Student: Which surface of the target, a DUF3891 family protein from Flavobacteriaceae, does this 71-residue minibinder cover?

Target sequence: MLINFIEKGLEVITHPAHGLLSGKIAQEIHPQFRYINWLETLIAIVEHDDEQLSPEKKNSISKIGMPLDFLRNTLPPEKALIHARAVFDKVFLKSSWAAMLLSYHLEFLYEDAAKESKEFKEFLDDMKQFRIVTSNLHQVELADMKSLYQIMVFSDRLSLVLCQNEVPELGRKLEINQSIEDEQFFISQQNDDSLNVEPWVFKRNNFELFIDTRIIAEIKFKDENEFTQQLMSAPLHLKKWRFSKPSQ

Starting binder sequence: MFDIVLYEKGNEEYVSLYFKEEWYDKKSGKLVSIYVKVEKVKPEEFSPEELKKMIKKLKKLEKAALKKLLK

Co-folded model of the target and the binder:
């Protein structure tokens, strides 16, 4: 769960909703940056985080009754590997291309864990071999697959920035990352409250993105069951962002 | 955006809110950051109403700090 503390209480965004927003961002990127198998690429981007929502982990309550954000919950290496395999296998049943892109993301997430876990290292080594097999299957270069992965890198980071309310006010620029075409990307809020991404990488000069959020007025809960019950019954709201390319 | 910190002092727990922002300053060409913290409260005093008060105070402190920095 991504949890924001707001004046009304808690704003909660699920990982699948963050994944969907990542895919919506990728779909707005100018087609000149796309590569083959674009639908499979979007599927990889949307589903990259679907298995990270363990109810036991994400819904933990502190001893003062406050829910813990996903950044404060980590899985033991054995459980993390089980989840990584499940995400990969689920995507692989749809598409080897989508699973290949996901494999880059899994390497990014778990390369440090692989230094301390033989089983994780073997999994990531299998992912490297899988990328070679996939490049041969589709008769493409590994470098082109890695370049396509940069769209996921950009889209995932931008989605998190939006979901976590990280965009600063007053025209200040926040660094997104270095990704698509080795460009350094920045986001800023403009005077009309629209968002600019510099350099502008999108096809449309004006568009809106949205996802579901849940707003809970309570900030303390008796136990994990009460939090889950209130989360599942909480009113849905639309969290929206308007993007607009600035005039010269 | 802000985060909540739970901490202990003398066997008691406290809640504190802080705000950290980081951005690219075009004039200097460097990453710039600010950190603003509102005072801690005991867990029993931390309520939706107190959260709202703490957020408002944090936003005022943020604006004051930014006014100095962005002159």
């Amino acid at each position: 769960m991504l949890i924001n503390f707001i004046e009304k209480g808690l704003e909660v965004i699920t990982h699948p909703a963050h994944g969907l927003l990542s895919g919506k961002i990728a779909q707005e990127i100018h087609p000149q940056f796309r590569y083959i198998n674009w639908l499979e690429t979007l599927i990889a981007i949307v589903e990259h985080d679907d298995e990270q929502l363990s109810p036991e982990k994400k819904n933990s309550i502190s001893k003062i009754g406050m829910p813990l954000d996903f950044l404060r919950n980590t899985l033991p290496p054995e459980k993390a590997l089980i989840h990584a395999r499940a995400v990969f296998d689920k995507v692989f049943l749809k598409s080897s291309w989508a699973a290949m892109l996901l494999s880059y993301h899994l390497e990014f997430l778990y390369e440090d864990a692989a230094k301390e876990s033989k089983e994780f290292k073997e999994f990531l080594d299998d992912m490297k071999q899988f990328r070679i097999v996939t490049s041969n299957l589709h008769q493409v270069e590994l470098a082109d697959m890695k370049s396509l992965y940069q769209i996921m890198v950009f889209s995932d980071r931008l989605s998190l920035v939006l979901c976590q309310n990280e965009v600063p006010e007053l025209g200040r620029k926040l660094e997104i990352n270095q990704s698509i075409e080795d460009e350094q990307f920045f986001i800023s809020q403009q005077n009309d409250d629209s968002l600019n991404v510099e350099p502008w990488v999108f096809k449309r000069n004006n568009f809106e993105l949205f996802i579901d959020t849940r707003i809970i007025a309570e900030i303390k809960f008796k136990d994990e069951n009460e939090f889950t019950q209130q989360l599942m019954s909480a009113p849905l709201h639309l969290k929206k962002w308007r993007f607009s390319k600035p005039s010269q | 955006m802000f985060d909540i910190v739970l901490y202990e002092k003398g066997n008691e727990e406290y809640v504190s809110l802080y705000f950290k922002e980081e951005w690219y300053d075009k004039k200097s060409g460097k990453l710039v950051s600010i950190y603003v913290k509102v005072e801690k409260v005991k867990p029993e005093e931390f309520s939706p109403e107190e959260l709202k008060k703490m957020i408002k105070k944090l936003k005022k402190l943020e604006k004051a700090a930014l006014k100095k920095l962005l002159k």

Tutor: It covers strands and loops that include the target's F5 to G9, K63 to M66, P168 to K173, and I219 and K220. Every structure and binding outcome here comes from computation, with nothing measured.

Student: The first trial makes F2L and P43E in the binder. What happens?

Tutor: F2, on the first strand, grazes the target's F5, while loop residue P43 rests on target I64 and makes a backbone hydrogen bond to K220. The predicted effect is neutral. L2 packs against F5 and E43 adds a salt bridge to K220, but these gains bring no clear benefit. The start remains the parent sequence, the best design so far, on which the next trial builds.

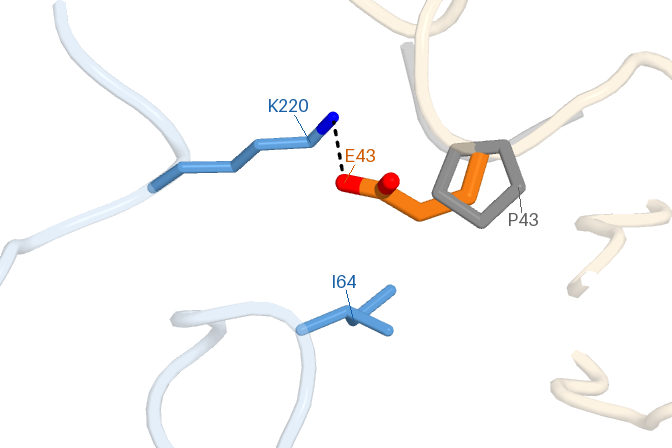
P43E, with the old side chain gray, the new one orange, and target residues I64 and K220 blue. Dashes in these pictures mark polar contacts in a single prediction; only those that persist from model to model count as bonds in the text.

Student: What about V15R with E62L?

Tutor: V15, on the second strand, lightly touches target I64, and E62, on the helix, forms a salt bridge with target R172. By the model, this variant is far less likely to bind, and it is dropped. No reliable pose emerges. Losing the bridge or crowding arginine against I64 could be responsible.

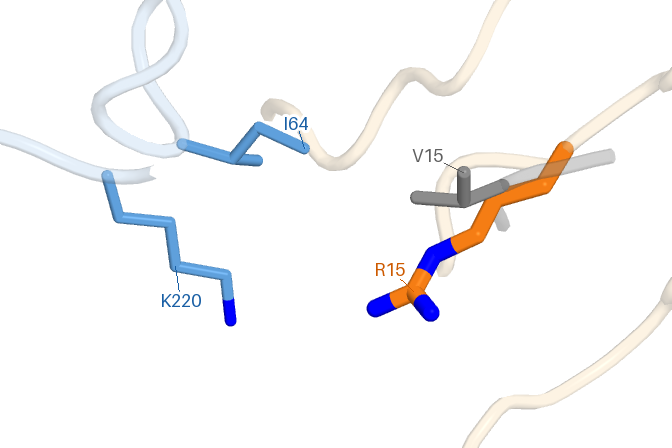
V15R laid onto the earlier design's pose, with target I64 and K220.

Student: And E22A with Y24R?

Tutor: Both sit on the second strand. E22 brushes target L174, while Y24 pairs its backbone with target K173 and leans on F186. The predicted effect is negative, so neither is kept. The binder's placement becomes uncertain, though arginine may be a poor neighbor for oily F186 and positive K173.

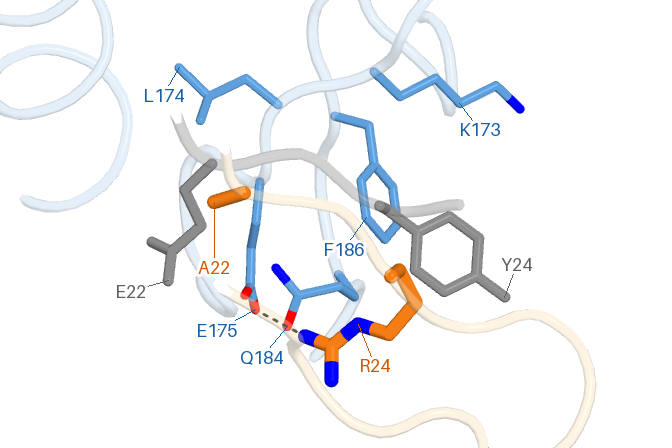
Y24R and E22A, with target K173, L174, E175 and F186.

Student: How do E21N and I55M fare?

Tutor: Strand residue E21 lies against target P168 and pairs with R172; helix residue I55 covers target I6 and E7. The model finds binding less likely, and the parent sequence stays. M55 also reaches target F5, but N21 hardly touches its partners, and binder K59 loses its bridge to E7. The two lost charge pairs probably outweigh the extra packing.

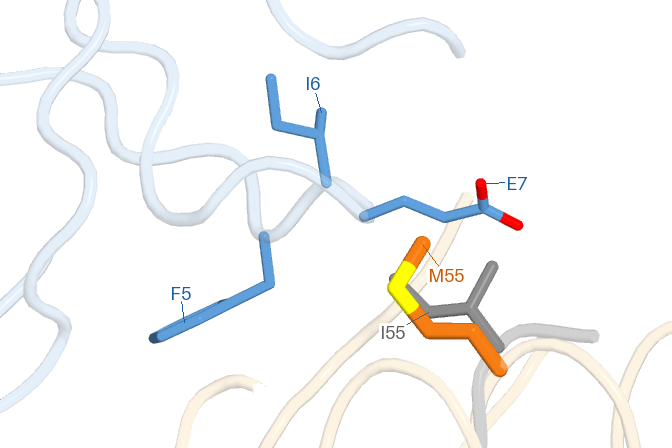
I55M, with target F5, I6 and E7.

Student: What comes of F2Y and E13A?

Tutor: F2 only grazes target F5, whereas E13, on the second strand, packs and forms a salt bridge with target K63. The predicted effect is strongly negative, and both are discarded. There is no dependable pose to read. Removing the acid beside K63 is a plausible cause, but the tyrosine cannot be excluded.

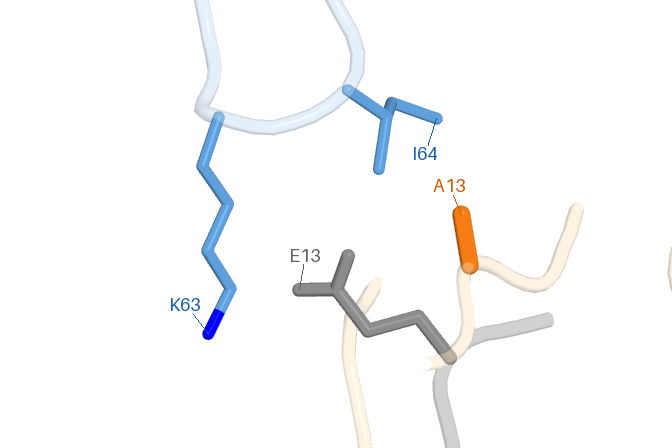
E13A laid onto the earlier design's pose, with target K63 and I64.

Student: What do K26I, L31I and L66F do together?

Tutor: Loop residue K26 sits near the like charge of target K173, L31 on the third strand has no lasting contact, and helix residue L66 rests on target R172. Binding becomes much less likely, by the model, so none is retained. The complex has no trustworthy arrangement. Perhaps the bulkier ring fits poorly by R172, cancelling any relief from repulsion.

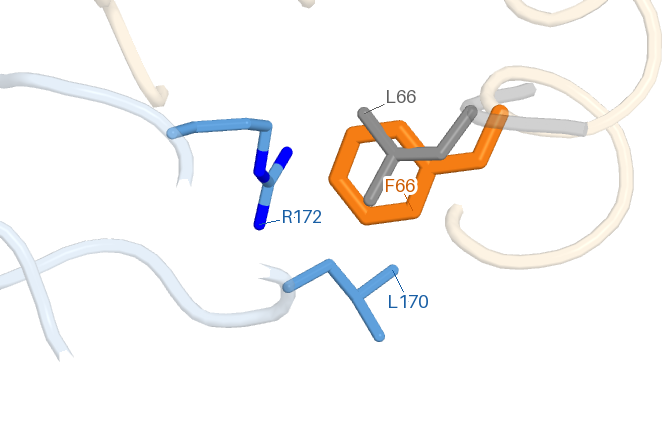
L66F, with target L170 and R172.

Student: What happens with F2R and L51Y?

Tutor: F2 skims target F5, and L51, on the helix, nestles among target F5, G9 and I219. The predicted effect is positive, and this becomes the parent sequence. Y51 still packs against F5 and I219 while hydrogen bonding to the backbone of target I6 and G9. R2 lies along F5 and bonds to its backbone. Satisfying these backbone groups probably helps, although the mutations cannot be credited separately.

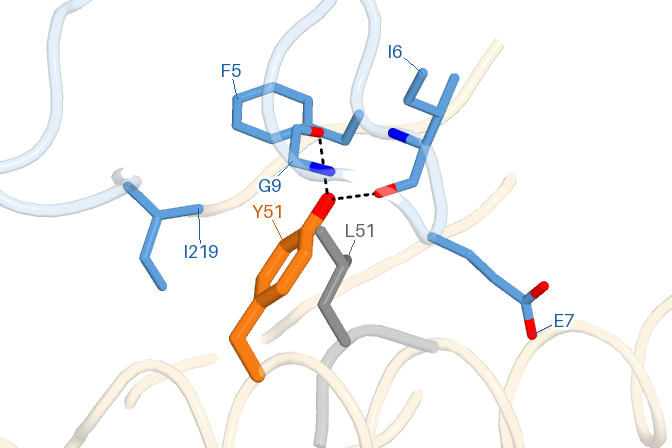
L51Y, with target F5, I6, G9 and I219.

Student: And E13Q with I55Y?

Tutor: E13 bridges to target K63, and I55 sits on target I6 and E7. By the model, binding is about equally likely, so the parent sequence stands. Y55 covers the same residues, while Q13 scarcely reaches K63. Either both changes matter little, or a useful ring offsets the lost bridge.

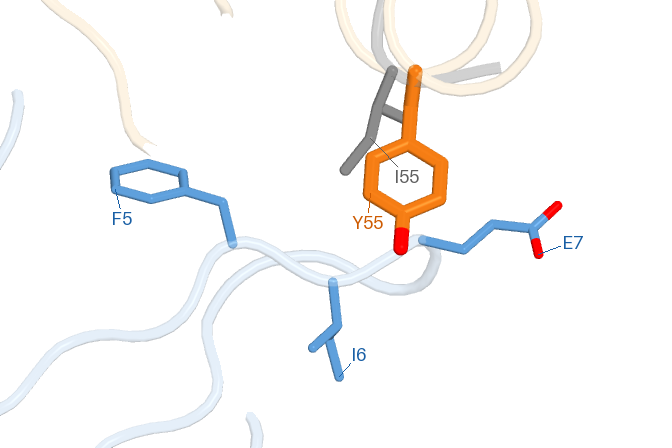
I55Y, with target F5, I6 and E7.

Student: How does P43E do alongside L66Q?

Tutor: Here P43 rests on target I64, and L66 just brushes target R172. The pair has a negative predicted effect and is set aside. E43 holds no steady contact, and Q66 only skims the loop around R172. Binder F46 also loses its backbone bond to target K220, and binder L70 leaves R172, suggesting that two separate patches loosen.

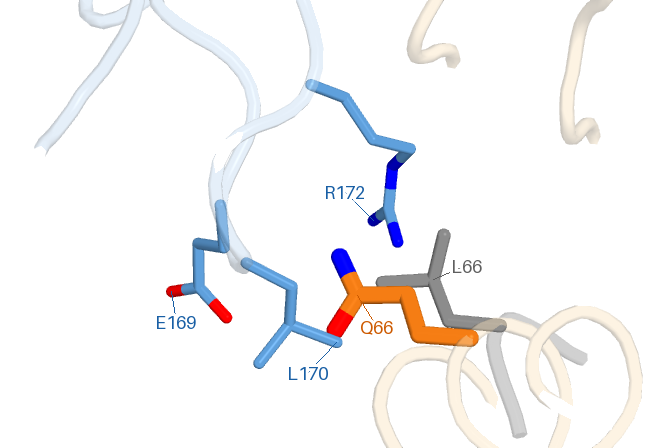
L66Q, with target E169, L170 and R172.

Student: What about L31R and I55F?

Tutor: L31 has no stable partner, and I55 lies over target I6 and E7. This variant is more likely to bind, by the model, and both mutations carry forward. R31 packs against target E175 and forms a salt bridge with it, while F55 keeps the I6 and E7 contacts. The new charge pair, the broader ring or both may compensate for binder K59 losing its bridge to E7.

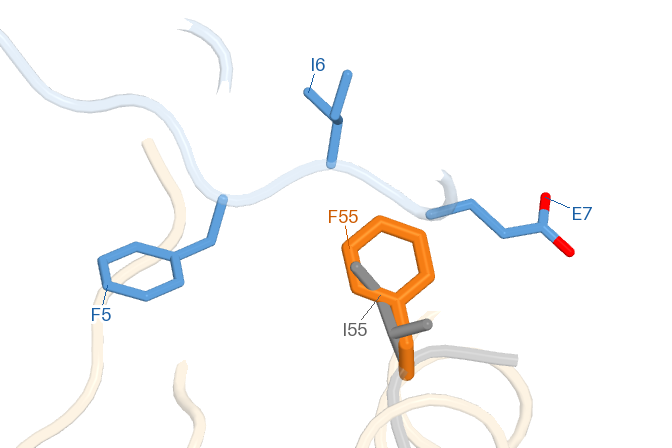
I55F, with target F5, I6 and E7.

Student: What follows from Y24F and E44D?

Tutor: Y24 touches target K173 and F186 and pairs with the K173 backbone; loop residue E44 barely reaches target I64 and K220. The prediction is essentially unchanged, and neither is adopted. F24 preserves the backbone bond and the F186 contact, so the hydroxyl seems dispensable. D44 stays peripheral.

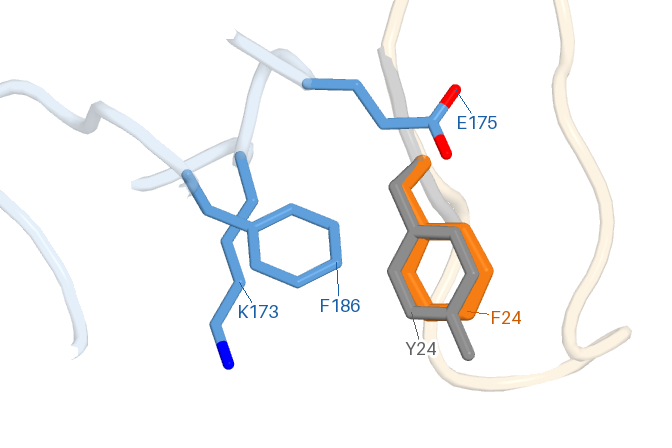
Y24F, with target K173, E175 and F186.

Student: And Y24I, K52Q and K56R?

Tutor: Y24 has those same contacts, while the helix lysines K52 and K56 only graze target E7. Their combined predicted effect is positive, so all three enter the parent sequence. I24 keeps the backbone bond and packs against target E175 and F186. Q52 hydrogen bonds to the E7 backbone, and R56 forms a salt bridge with its side chain. Holding E7 both ways may explain the gain, though isoleucine also suits a strand.

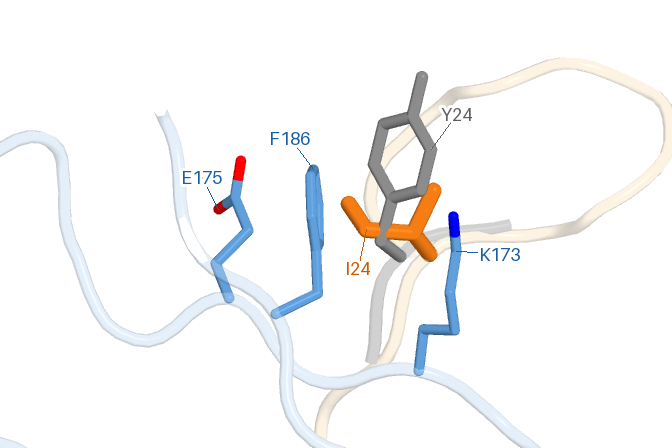
Y24I, with target K173, E175 and F186.

Student: How do R2P, E21D and L66R turn out?

Tutor: R2 now barely meets target F5. E21 contacts target P168 and bridges to R172, which L66 brushes. The model makes this variant far less likely to bind, and it is rejected. D21 keeps the bridge but loses P168, R66 puts positive charge beside R172, and binder I24 slips off target E175 and F186. Repulsion, shorter reach and proline's disruption of a strand could all contribute.

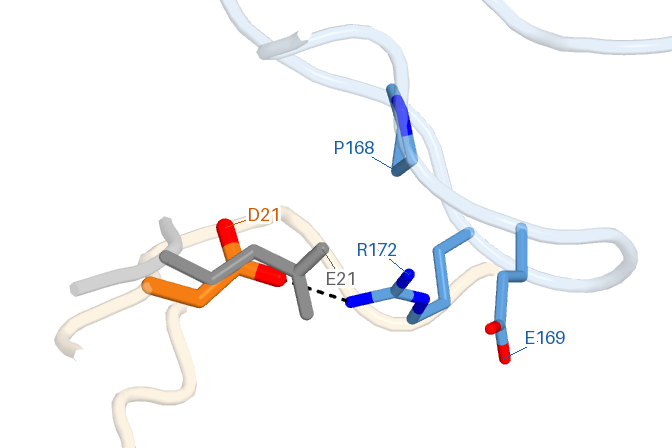
E21D, with target P168, E169 and R172.

Student: What do E39G and P48L do?

Tutor: Loop residue E39 has no regular target contact, and P48, early in the helix, hardly touches target I219. Binding is more likely, by the model, and both are kept. L48 spreads across target A217, E218 and I219, while binder Y51 and Q52 gain hydrogen bonds to the backbone of target G9 and K8, respectively. Leucine's greater reach is the likelier reason, although G39, still without a partner, might alter the loop.

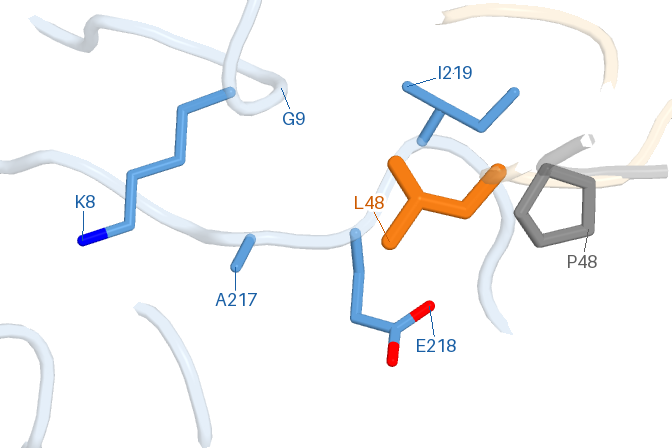
P48L, with target A217, E218 and I219.

Student: What about W23K with Q52L?

Tutor: W23, on the second strand, lies against target R172, and Q52 bonds to the backbone of target E7 and K8. The predicted effect is large and negative, leaving the parent sequence unchanged. No pose is convincing, but chemistry suggests two causes: lysine would repel R172, and leucine's side chain cannot hydrogen bond.

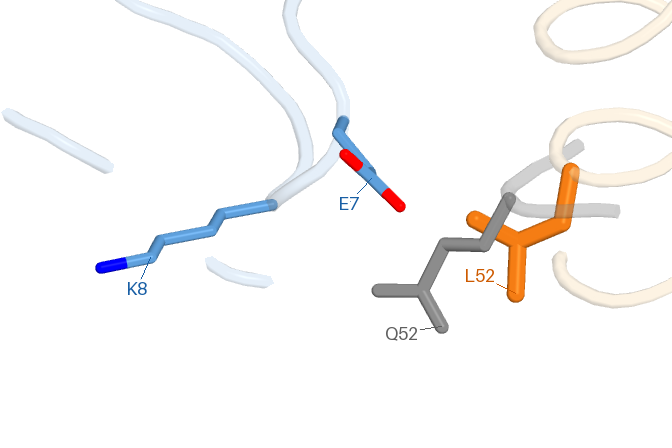
Q52L, with target E7 and K8.

Student: And M1F, E22Q and Y51D?

Tutor: M1 skims target Q164 and N165, and E22 skims P168 and L174. Y51 packs among target F5, I6 and I219, bonding to the I6 and G9 backbone. By the model, binding is much less likely, so these are dropped. F1 and Q22 remain marginal, while D51 retains only I219. Losing the ring and its hydrogen bonds is probably the main cost.

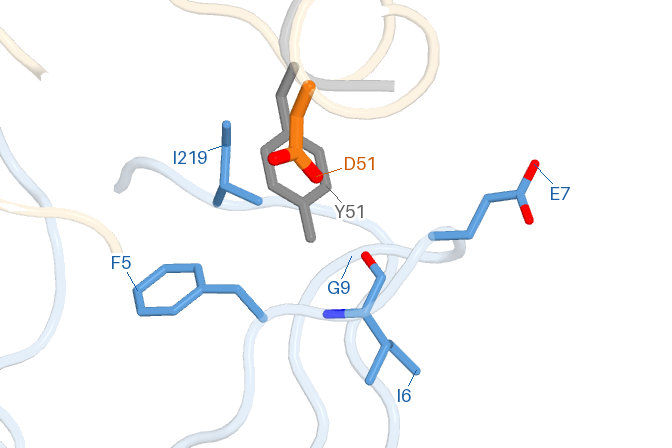
Y51D, with target F5, I6, G9 and I219.

Student: How do D3V and Y51R fare?

Tutor: D3, on the first strand, touches target F5 and forms a salt bridge with R72; Y51 sits as just described. Here the predicted effect is sharply negative, and neither is kept. V3 loses the bridge, R51 touches target G9 and I219 without tyrosine's hydrogen bonds, and binder I4 leaves target F5 and M66. New contacts from binder M1 and V5 apparently cannot compensate.

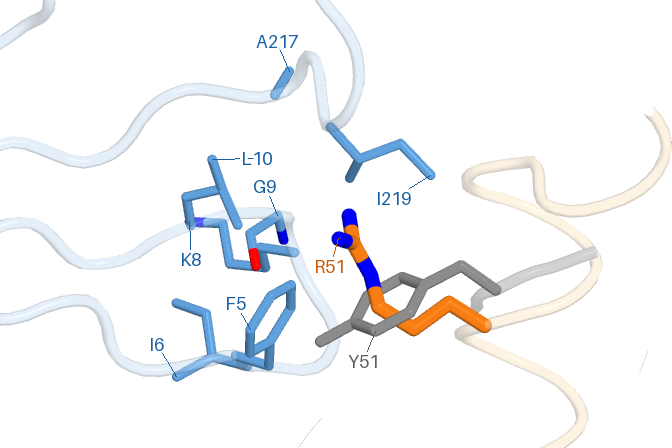
Y51R, with target F5, I6, G9 and I219.

Student: Which design is best overall?

Tutor: The one carrying F2R, Y24I, L31R, E39G, P48L, L51Y, K52Q, I55F and K56R. By the model, it is far more likely to bind than the start, and its interface is predicted with confidence.

Final binder sequence: MRDIVLYEKGNEEYVSLYFKEEWIDKKSGKRVSIYVKVGKVKPEEFSLEEYQKMFRKLKKLEKAALKKLLK

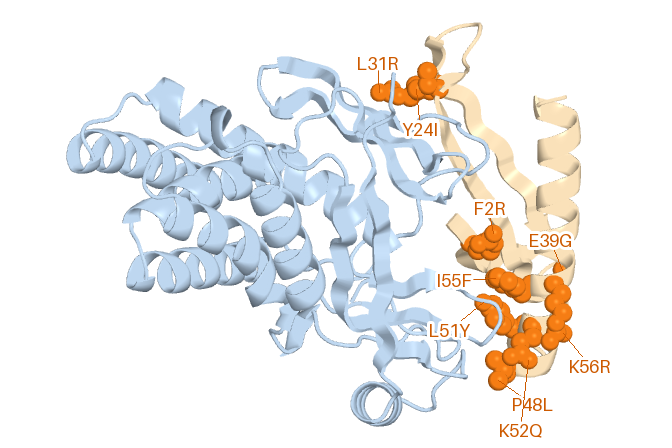
The whole final complex, with the target pale blue, the binder pale orange, and side chains that differ from the start as orange spheres.

Student: So what does this target want from a binder?

Tutor: The predictions favor a helix that combines nonpolar packing with hydrogen bonds to the target's backbone. That means tyrosine at binder position 51, between target F5 and I219, and leucine at 48 against target A217 to I219. Around target E7, they favor glutamine at 52, a hydrophobic ring at 55 and arginine at 56.

On the binder's sheet, they favor a hydrophobic residue at 24 against target F186, with its backbone paired to K173, and complementary charges: binder D3, E13, E21 and R31 facing target R72, K63, R172 and E175, respectively. Binder I4 and F46 cover target M66, while binder W23, L66 and L70 flank R172.

Because mutations come in groups, each preference is an inference. Still, the predictions argue against charged residues at 51, against positive charge near target R172, and against trading a salt bridge or hydrogen bond for a merely nonpolar side chain.